# Minibinder mutants against a DUF2521 domain-containing protein

The target is a DUF2521 domain-containing protein from Bacillaceae, possibly a single domain of it.

Target sequence: MNTVLNFTAFRKEKQQQYEREALKDFSLELLGRHYRHLAKGLKSLPGYPLEPAEEHCYDMAVESFLLGSAYSKFAKYGESPEEIMRRSKRELDALAAQLFYHLNQPMGEAAPFLEDTLRSLTREYVTTWWLEGYSKGIQRHKTRMKK

Starting binder sequence: DEEEEEDEEFLELLQEVIKMLEKKYEELEAAGDDEGNKKQKKKVREILGMFKVFARHILRPGNAGKNEENEEYIERAKEKLENGEDLADFDDDD

The two are predicted to dock like this:
């Protein structure tokens, strides 16, 4: 019998339940605002094609939000948001690198001169969303405590 | 139960508006590229992309939890689409 497959399914179900609860706090209107801020920066890059970038940015907003929300639990140990963000550094850096990789594909030979700008824009964007998820996670923990 | 019904209604609303946005985008594609149409087409594409990506995340193996802020936002988009209103300024804060 496939009891091992059921154990893997339990872990996946727990992760999905957590994500479902966190996404109840995700704002589509705020997504539009943060994307437009990033897009303004991307437009400063000569000839940058925004259309291929859009959905990657939306995906990374959700993933970064979920990461920040997951790390909000460490606030109860008295750590600052900066200290907690450092705990997530490897994961946050991976999300920033993933977004950078997708957004860098259309730039071609111009990329070396614009690479630092794109890295800065993508890091700012994912960090902003990490903080949004962190903030909502803090509020959720307070609501659970009051119950 | 009542919470499960509300979650199902939210998902149905989101999916309905995605279909309306897809139809609107196709209409704008067919209408050509004057300046006003071009702005609306861009906004519709952005809204559609946001809604589709969000739906992909919440459709993973169960119903999305209801999100009142997003429900109101989605309902605003739906109302404009139903009334044939221009969406170019949809997300303007002012």
């Amino acid at each position: 019998m496939n009891t091992v497959l059921n154990f893997t399914a339990f872990r996946k179900e727990k992760q999905q339940q957590y994500e479902r609860e966190a996404l109840k706090d995700f704002s589509l209107e705020l997504l539009g605002r943060h994307y437009r801020h990033l897009a303004k920066g991307l437009k400063s890059l000569p000839g940058y094609p925004l259309e291929p970038a859009e959905e990657h940015c939306y995906d990374m907003a959700v993933e970064s939000f979920l990461l920040g929300s997951a790390y909000s639990k460490f606030a109860k140990y008295g750590e600052s948001p900066e200290e907690i963000m450092r705990r997530s550094k490897r994961e946050l850096d991976a999300l920033a690198a993933q977004l950078f990789y997708h957004l860098n594909q259309p730039m071609g030979e111009a990329a070396p001169f614009l690479e630092d700008t794109l890295r800065s824009l993508t890091r700012e964007y994912v960090t902003t969303w990490w903080l949004e998820g962190y903030s909502k996670g803090i509020q959720r923990h307070k609501t659970r405590m009051k119950k | 139960d009542e919470e499960e019904e509300e979650d199902e209604e939210f998902l149905e609303l989101l999916q309905e508006v995605i279909k309306m946005l897809e139809k609107k985008y196709e209409e704008l594609e067919a209408a050509g590229d004057d300046e006003g149409n071009k702005k609306q087409k861009k906004k519709v594409r952005e809204i559609l992309g946001m809604f589709k990506v969000f739906a992909r995340h919440i459709l993973r193996p169960g119903n999305a939890g209801k999100n009142e802020e997003n429900e109101e936002y989605i309902e605003r988009a739906k109302e404009k689409l139903e009334n044939g209103e221009d969406l170019a300024d949809f997300d303007d804060d002012d």

All structures and effects described here are computed predictions, not measurements.

## 1. M50T

M50T is predicted to weaken binding relative to the starting design. Met50, in the binder's second helix, lies against the target's Leu31, Gly32 and Tyr58. Threonine still touches Leu31 and Tyr58 but loses Gly32, and binder Glu46 loses its contacts with target Tyr35 and Tyr58. A short, partly polar side chain probably fills this nonpolar site less well. The starting design remains the running best.

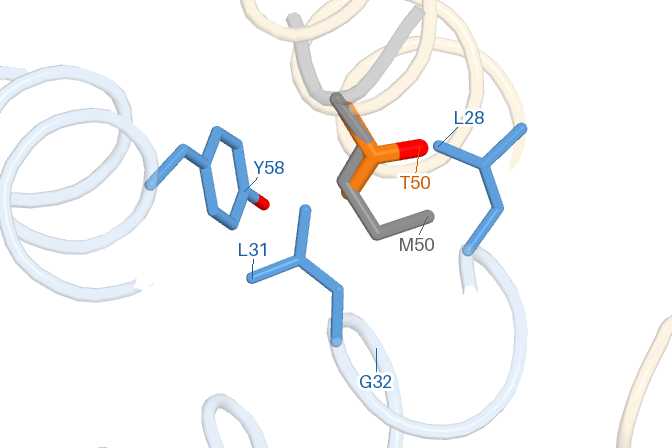
M50T, with the old side chain in gray, the new one in orange and target Leu28, Leu31, Gly32 and Tyr58 in blue. Only one of the repeated predictions is pictured each time, with dashes for its possible hydrogen bonds; the description keeps to bonds found in a majority of the models.

## 2. D91E

With D91E, predicted binding is essentially unchanged. Asp91, in the binder's C-terminal tail, forms a salt bridge and a backbone hydrogen bond with target Arg36. The longer glutamate keeps only the hydrogen bond and comes near the like-charged target Glu29. The salt bridge therefore seems to contribute little. The swap is not retained.

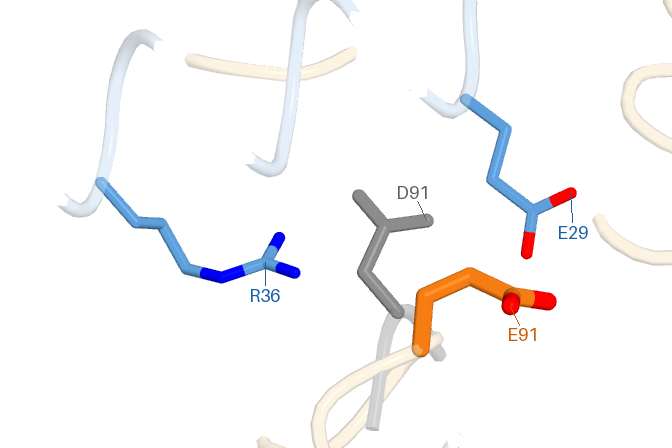
D91E with target Glu29 and Arg36.

## 3. R45K/H57N/N67D

A large predicted loss follows from R45K/H57N/N67D. In the binder's second helix, Lys45 trades arginine's salt bridge with target Glu54 for one with Glu51. His57 hydrogen-bonds to target Asp59 and rests on Val62 and Glu63, whereas the smaller asparagine retains only Val62.

In the following loop, Asn67 hydrogen-bonds to the target backbone at Lys24 and Phe26. Aspartate, whose side chain cannot donate hydrogen bonds, loses both. These missing polar contacts are a plausible cause, but no swap is isolated. All three are discarded.

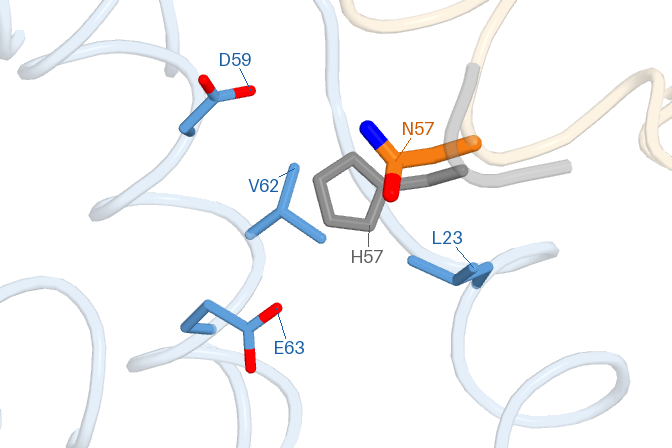
H57N with target Leu23, Asp59, Val62 and Glu63.

## 4. F54Y/N70Q/D93M

F54Y/N70Q/D93M is computed to be strongly unfavorable. Tyr54, in the binder's second helix, keeps phenylalanine's contacts with target Phe26 and Leu28 and adds a hydrogen bond to the Leu23 backbone. Gln70, in the third helix, preserves asparagine's bonds to the target backbone at Phe26 and Leu28. In the tail, Met93 gives up aspartate's salt bridge with target Arg33, and elsewhere binder Glu69 loses its hydrogen bond to target Ser27.

These contacts do not readily explain so large a drop. The bulkier residues at 54 and 70 may fit poorly, but neither is tested alone. The running best stands.

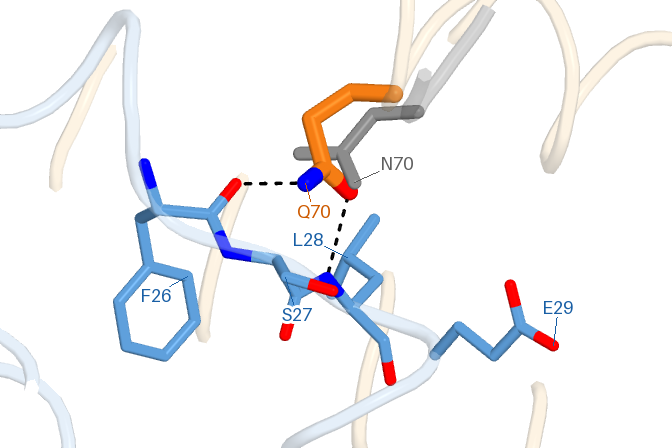
N70Q with target Phe26, Ser27, Leu28 and Glu29.

## 5. I74K

The single swap I74K is predicted to diminish binding sharply. Ile74, in the binder's third helix, joins Phe51, Phe54, Asn70 and Tyr73 around target Leu28. Lysine makes no lasting contact with the target. It probably leaves a gap in this largely hydrophobic cluster, and its charge may also disturb the packing between the binder's helices. Ile74 is kept.

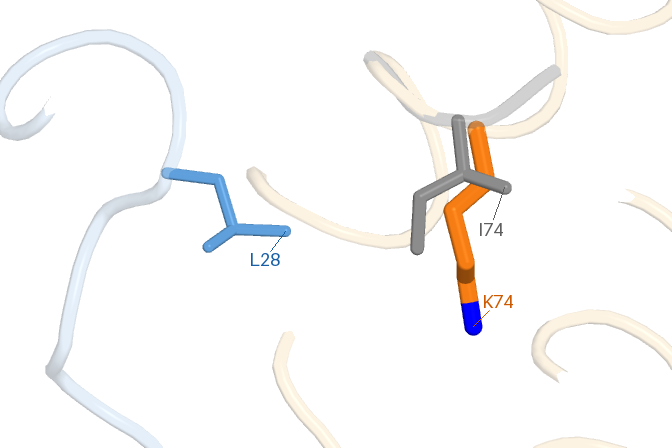
I74K with target Leu28.

## 6. N63R

N63R is predicted to strengthen binding. Asn63, in the loop between the binder's second and third helices, only grazes target Arg20. Arginine reaches along target Glu19 and Leu23 and forms a salt bridge with Glu19. Binder Glu3 also gains a salt bridge with target Arg20, while binder Glu46 loses contact with target Tyr35 and Tyr58. Broader coverage of the target helix bearing Glu19 and Leu23 likely accounts for the gain. This mutant becomes the running best.

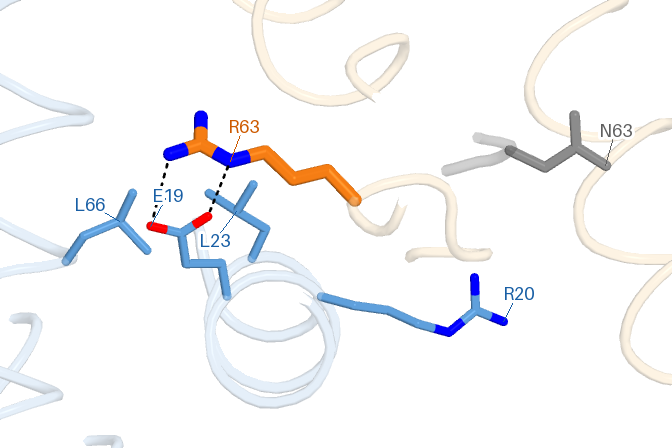
N63R, with the old binder superposed on the new pose, beside target Glu19, Arg20, Leu23 and Leu66.

## 7. M50I/F54K/Y73H

Predicted binding is greatly reduced by M50I/F54K/Y73H. Ile50 keeps the target's Leu31 and Tyr58 and gains Leu28 but, like threonine, misses Gly32. Lys54 hydrogen-bonds to the target's Leu23 backbone and still touches Leu28, yet loses phenylalanine's contact with Phe26. His73, in the third helix, meets target Leu28 and Glu29 as tyrosine does.

Placing a charge in the hydrophobic cluster is a likely cost, although the effect cannot be divided among the swaps. None is carried forward.

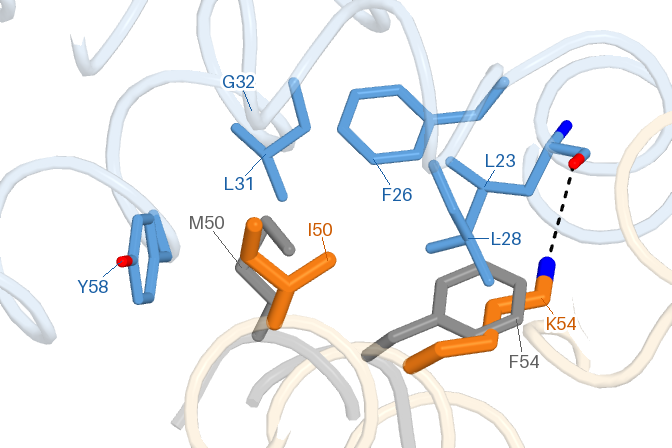
M50I and F54K with target Leu23, Phe26, Leu28, Leu31, Gly32 and Tyr58.

## 8. E46Q

E46Q is computed to be unfavorable. Glu46, in the binder's second helix, sits near the like-charged target Glu54, and glutamine replaces that repulsion with a hydrogen bond. This apparent local improvement does not explain the outcome. Farther away, binder Ala64 and Asn67 lose hydrogen bonds involving backbone atoms, with target Arg20 and Leu23 respectively, which may reflect a shift in the loop. Glu46 stays.

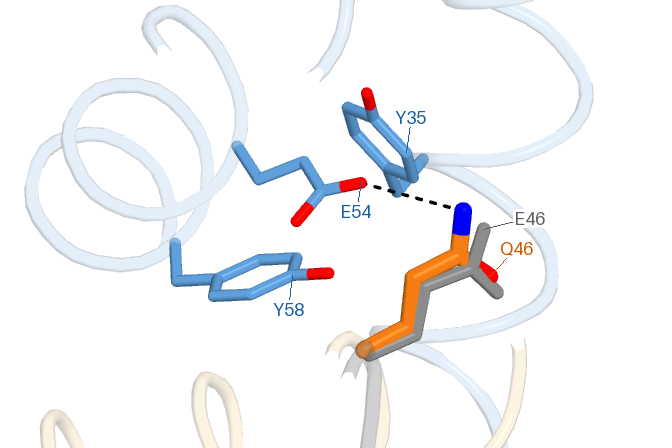
E46Q with target Tyr35, Glu54 and Tyr58.

## 9. K66E

The charge reversal K66E gives a predicted loss. Both lysine and glutamate at this binder loop position only brush target Lys24, so direct contacts offer no explanation. As in mutant 8, binder Ala64 and Asn67 lose their hydrogen bonds with target Arg20 and Leu23, which suggests an indirect effect on how the loop sits. The N63R design remains the running best.

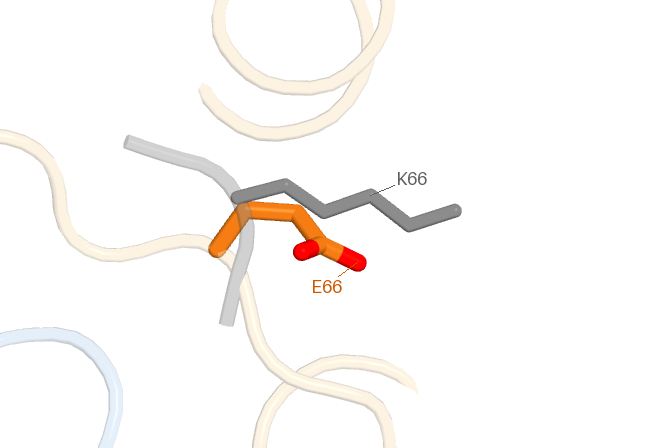
K66E, with no target residue near enough to be drawn.

## 10. P61L/R63G/G65T

P61L/R63G/G65T is predicted to boost binding. Pro61, at the end of the binder's second helix, scarcely reaches target Gln16. Leucine lies against target Gln16, Glu19, Arg20 and Leu23 and makes a backbone hydrogen bond with Arg20. Gly63 surrenders arginine's contacts with Glu19 and Leu23, while Thr65 settles against target Lys24, which glycine only skims.

Binder Phe54 now also reaches target Leu23, and binder Glu46 regains target Tyr35 and Tyr58. The salt bridges from binder Glu3 and Asp7 to target Arg20 disappear. Leu61 appears to take over the surface that Arg63 covered, and the glycine may let the loop adjust, but the gain belongs to the three swaps together. This mutant becomes the running best.

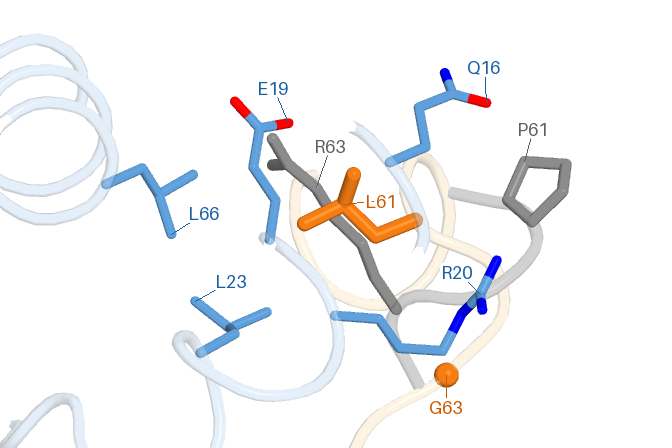
P61L and R63G, with the old binder superposed on the new pose, beside target Gln16, Glu19, Arg20, Leu23 and Leu66.

## 11. E46Q/A64G/E69D

Predicted binding is about the same with E46Q/A64G/E69D. Gln46 again hydrogen-bonds to target Glu54, keeping the backbone bond to Tyr58 but losing contact with Tyr35. Gly64, like alanine, stays at the fringe of the interface. In the third helix, the shorter Asp69 loses both glutamate's hydrogen bond to target Ser27 and its proximity to the like-charged Glu29, changes that may offset each other. The swaps are not adopted.

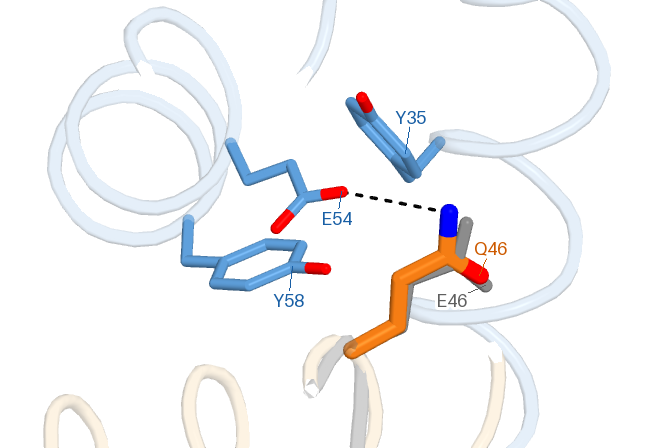
E46Q with target Tyr35, Glu54 and Tyr58.

## 12. K52R

K52R is computed to be neutral. Lys52, in the binder's second helix, has no persistent target contact, and arginine makes only a glancing one with target Glu55. The swap preserves the charge and forms no salt bridge, which fits the lack of effect. Lys52 is kept.

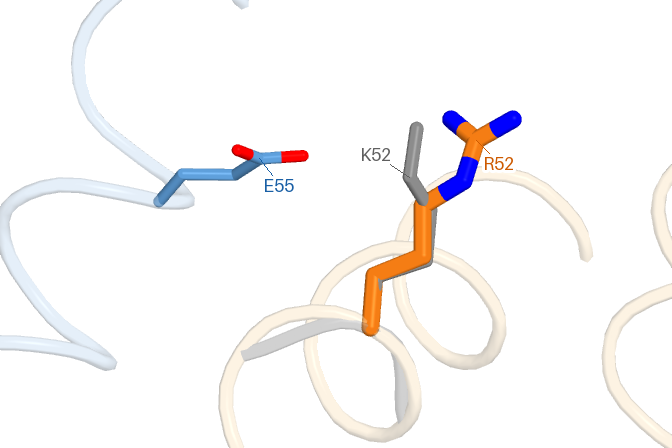
K52R with target Glu55.

## 13. E46Q/K52R/F54L

E46Q/K52R/F54L brings no appreciable predicted gain or loss. Gln46 exchanges contact with target Tyr35 for packing and a hydrogen bond with Glu54, and Arg52 again grazes target Glu55. Leu54 holds target Leu23 and Leu28 but not Phe26. The cost of E46Q in mutant 8 is absent here, as in mutant 11, so it seems to depend on the surrounding sequence. The running best is unchanged.

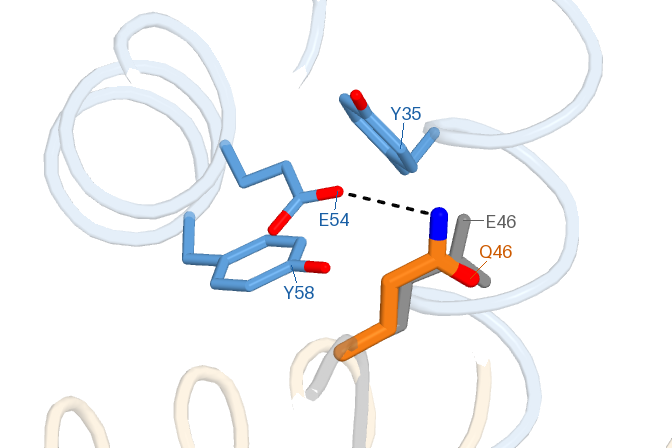
E46Q with target Tyr35, Glu54 and Tyr58.

## 14. F54L

F54L alone leaves predicted binding essentially unchanged. Leucine maintains the contacts with target Leu23 and Leu28 and loses Phe26, while binder Arg76 loses its salt bridge with target Glu29. An aromatic ring thus appears unnecessary here. Leucine is nonpolar, unlike the hydroxyl and amine that tyrosine and lysine introduce in mutants 4 and 7, although those mutants carry other swaps. Phe54 is retained.

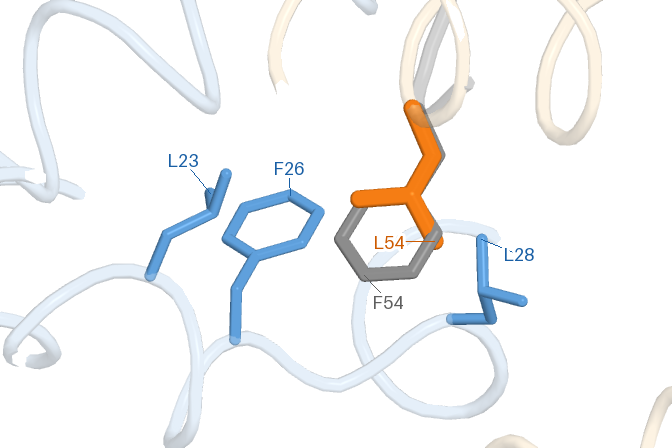
F54L with target Leu23, Phe26 and Leu28.

## 15. F51L/L61A/A64P

F51L/L61A/A64P has little effect on predicted binding. Leu51, in the binder's second helix, touches target Leu28 as phenylalanine does, and Pro64 remains marginal near target Arg20. Ala61 keeps target Glu19 and Arg20 but loses Gln16, Leu23 and the backbone hydrogen bond. Binder Arg60 gains a backbone hydrogen bond with target Gln16, which may compensate. In this combination leucine's full reach is dispensable, so its size alone is unlikely to explain mutant 10. These swaps are not kept.

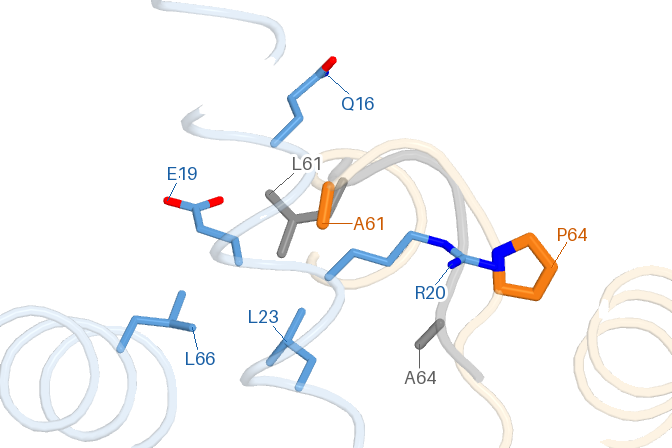
L61A and A64P with target Gln16, Glu19, Arg20, Leu23 and Leu66.

## Best design and target preferences

The best design is mutant 10, which differs from the start by P61L/N63G/G65T. It is predicted to bind much more strongly than the starting design, and its interface is modelled with confidence.

Best binder sequence: DEEEEEDEEFLELLQEVIKMLEKKYEELEAAGDDEGNKKQKKKVREILGMFKVFARHILRLGGATKNEENEEYIERAKEKLENGEDLADFDDDD

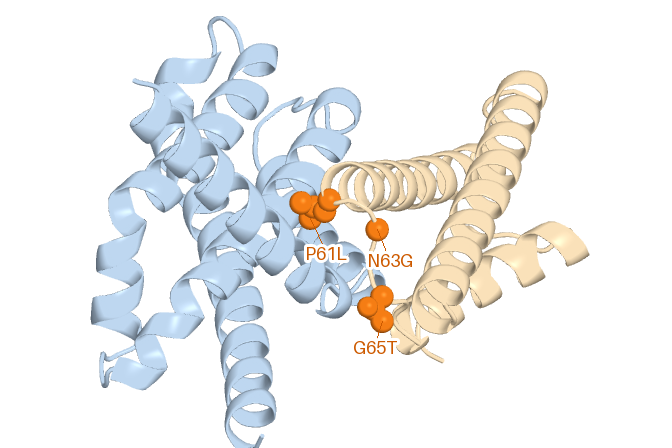
The whole complex, with the target in pale blue, the binder in pale orange and the side chains that differ from the start as orange spheres.

The predictions favor a hydrophobic center built around target Leu28, formed by binder Phe51, Phe54, Tyr73 and Ile74. Leucine is tolerated at 54 and, in combination, at 51. Next to this cluster, the long side chain of Met50 covers target Leu31, Gly32 and Tyr58 and is preferred to threonine.

Around this center, the favored design uses binder Asn67 and Asn70 to hydrogen-bond to the target backbone at Lys24, Phe26 and Leu28, and His57 to bond to target Asp59. Binder Arg45, Arg56 and Arg60 pair with target Glu54, Asp59 and Glu19/Glu63, respectively. These polar contacts are not tested individually.

Both predicted gains come from binder positions 61 to 65 and involve contact with the target helix around Glu19 and Leu23, through either Arg63 or the combination of Leu61, Gly63 and Thr65. The conservative swaps at binder positions 52 and 91 make little difference.

The predictions argue against lysine at binder position 74, threonine at 50 and glutamate at 66, and less directly against polar groups at 54 or removing hydrogen-bond donors at 57 and 67. Glutamine at 46 offers no predicted benefit, even though it relieves a like-charge pairing.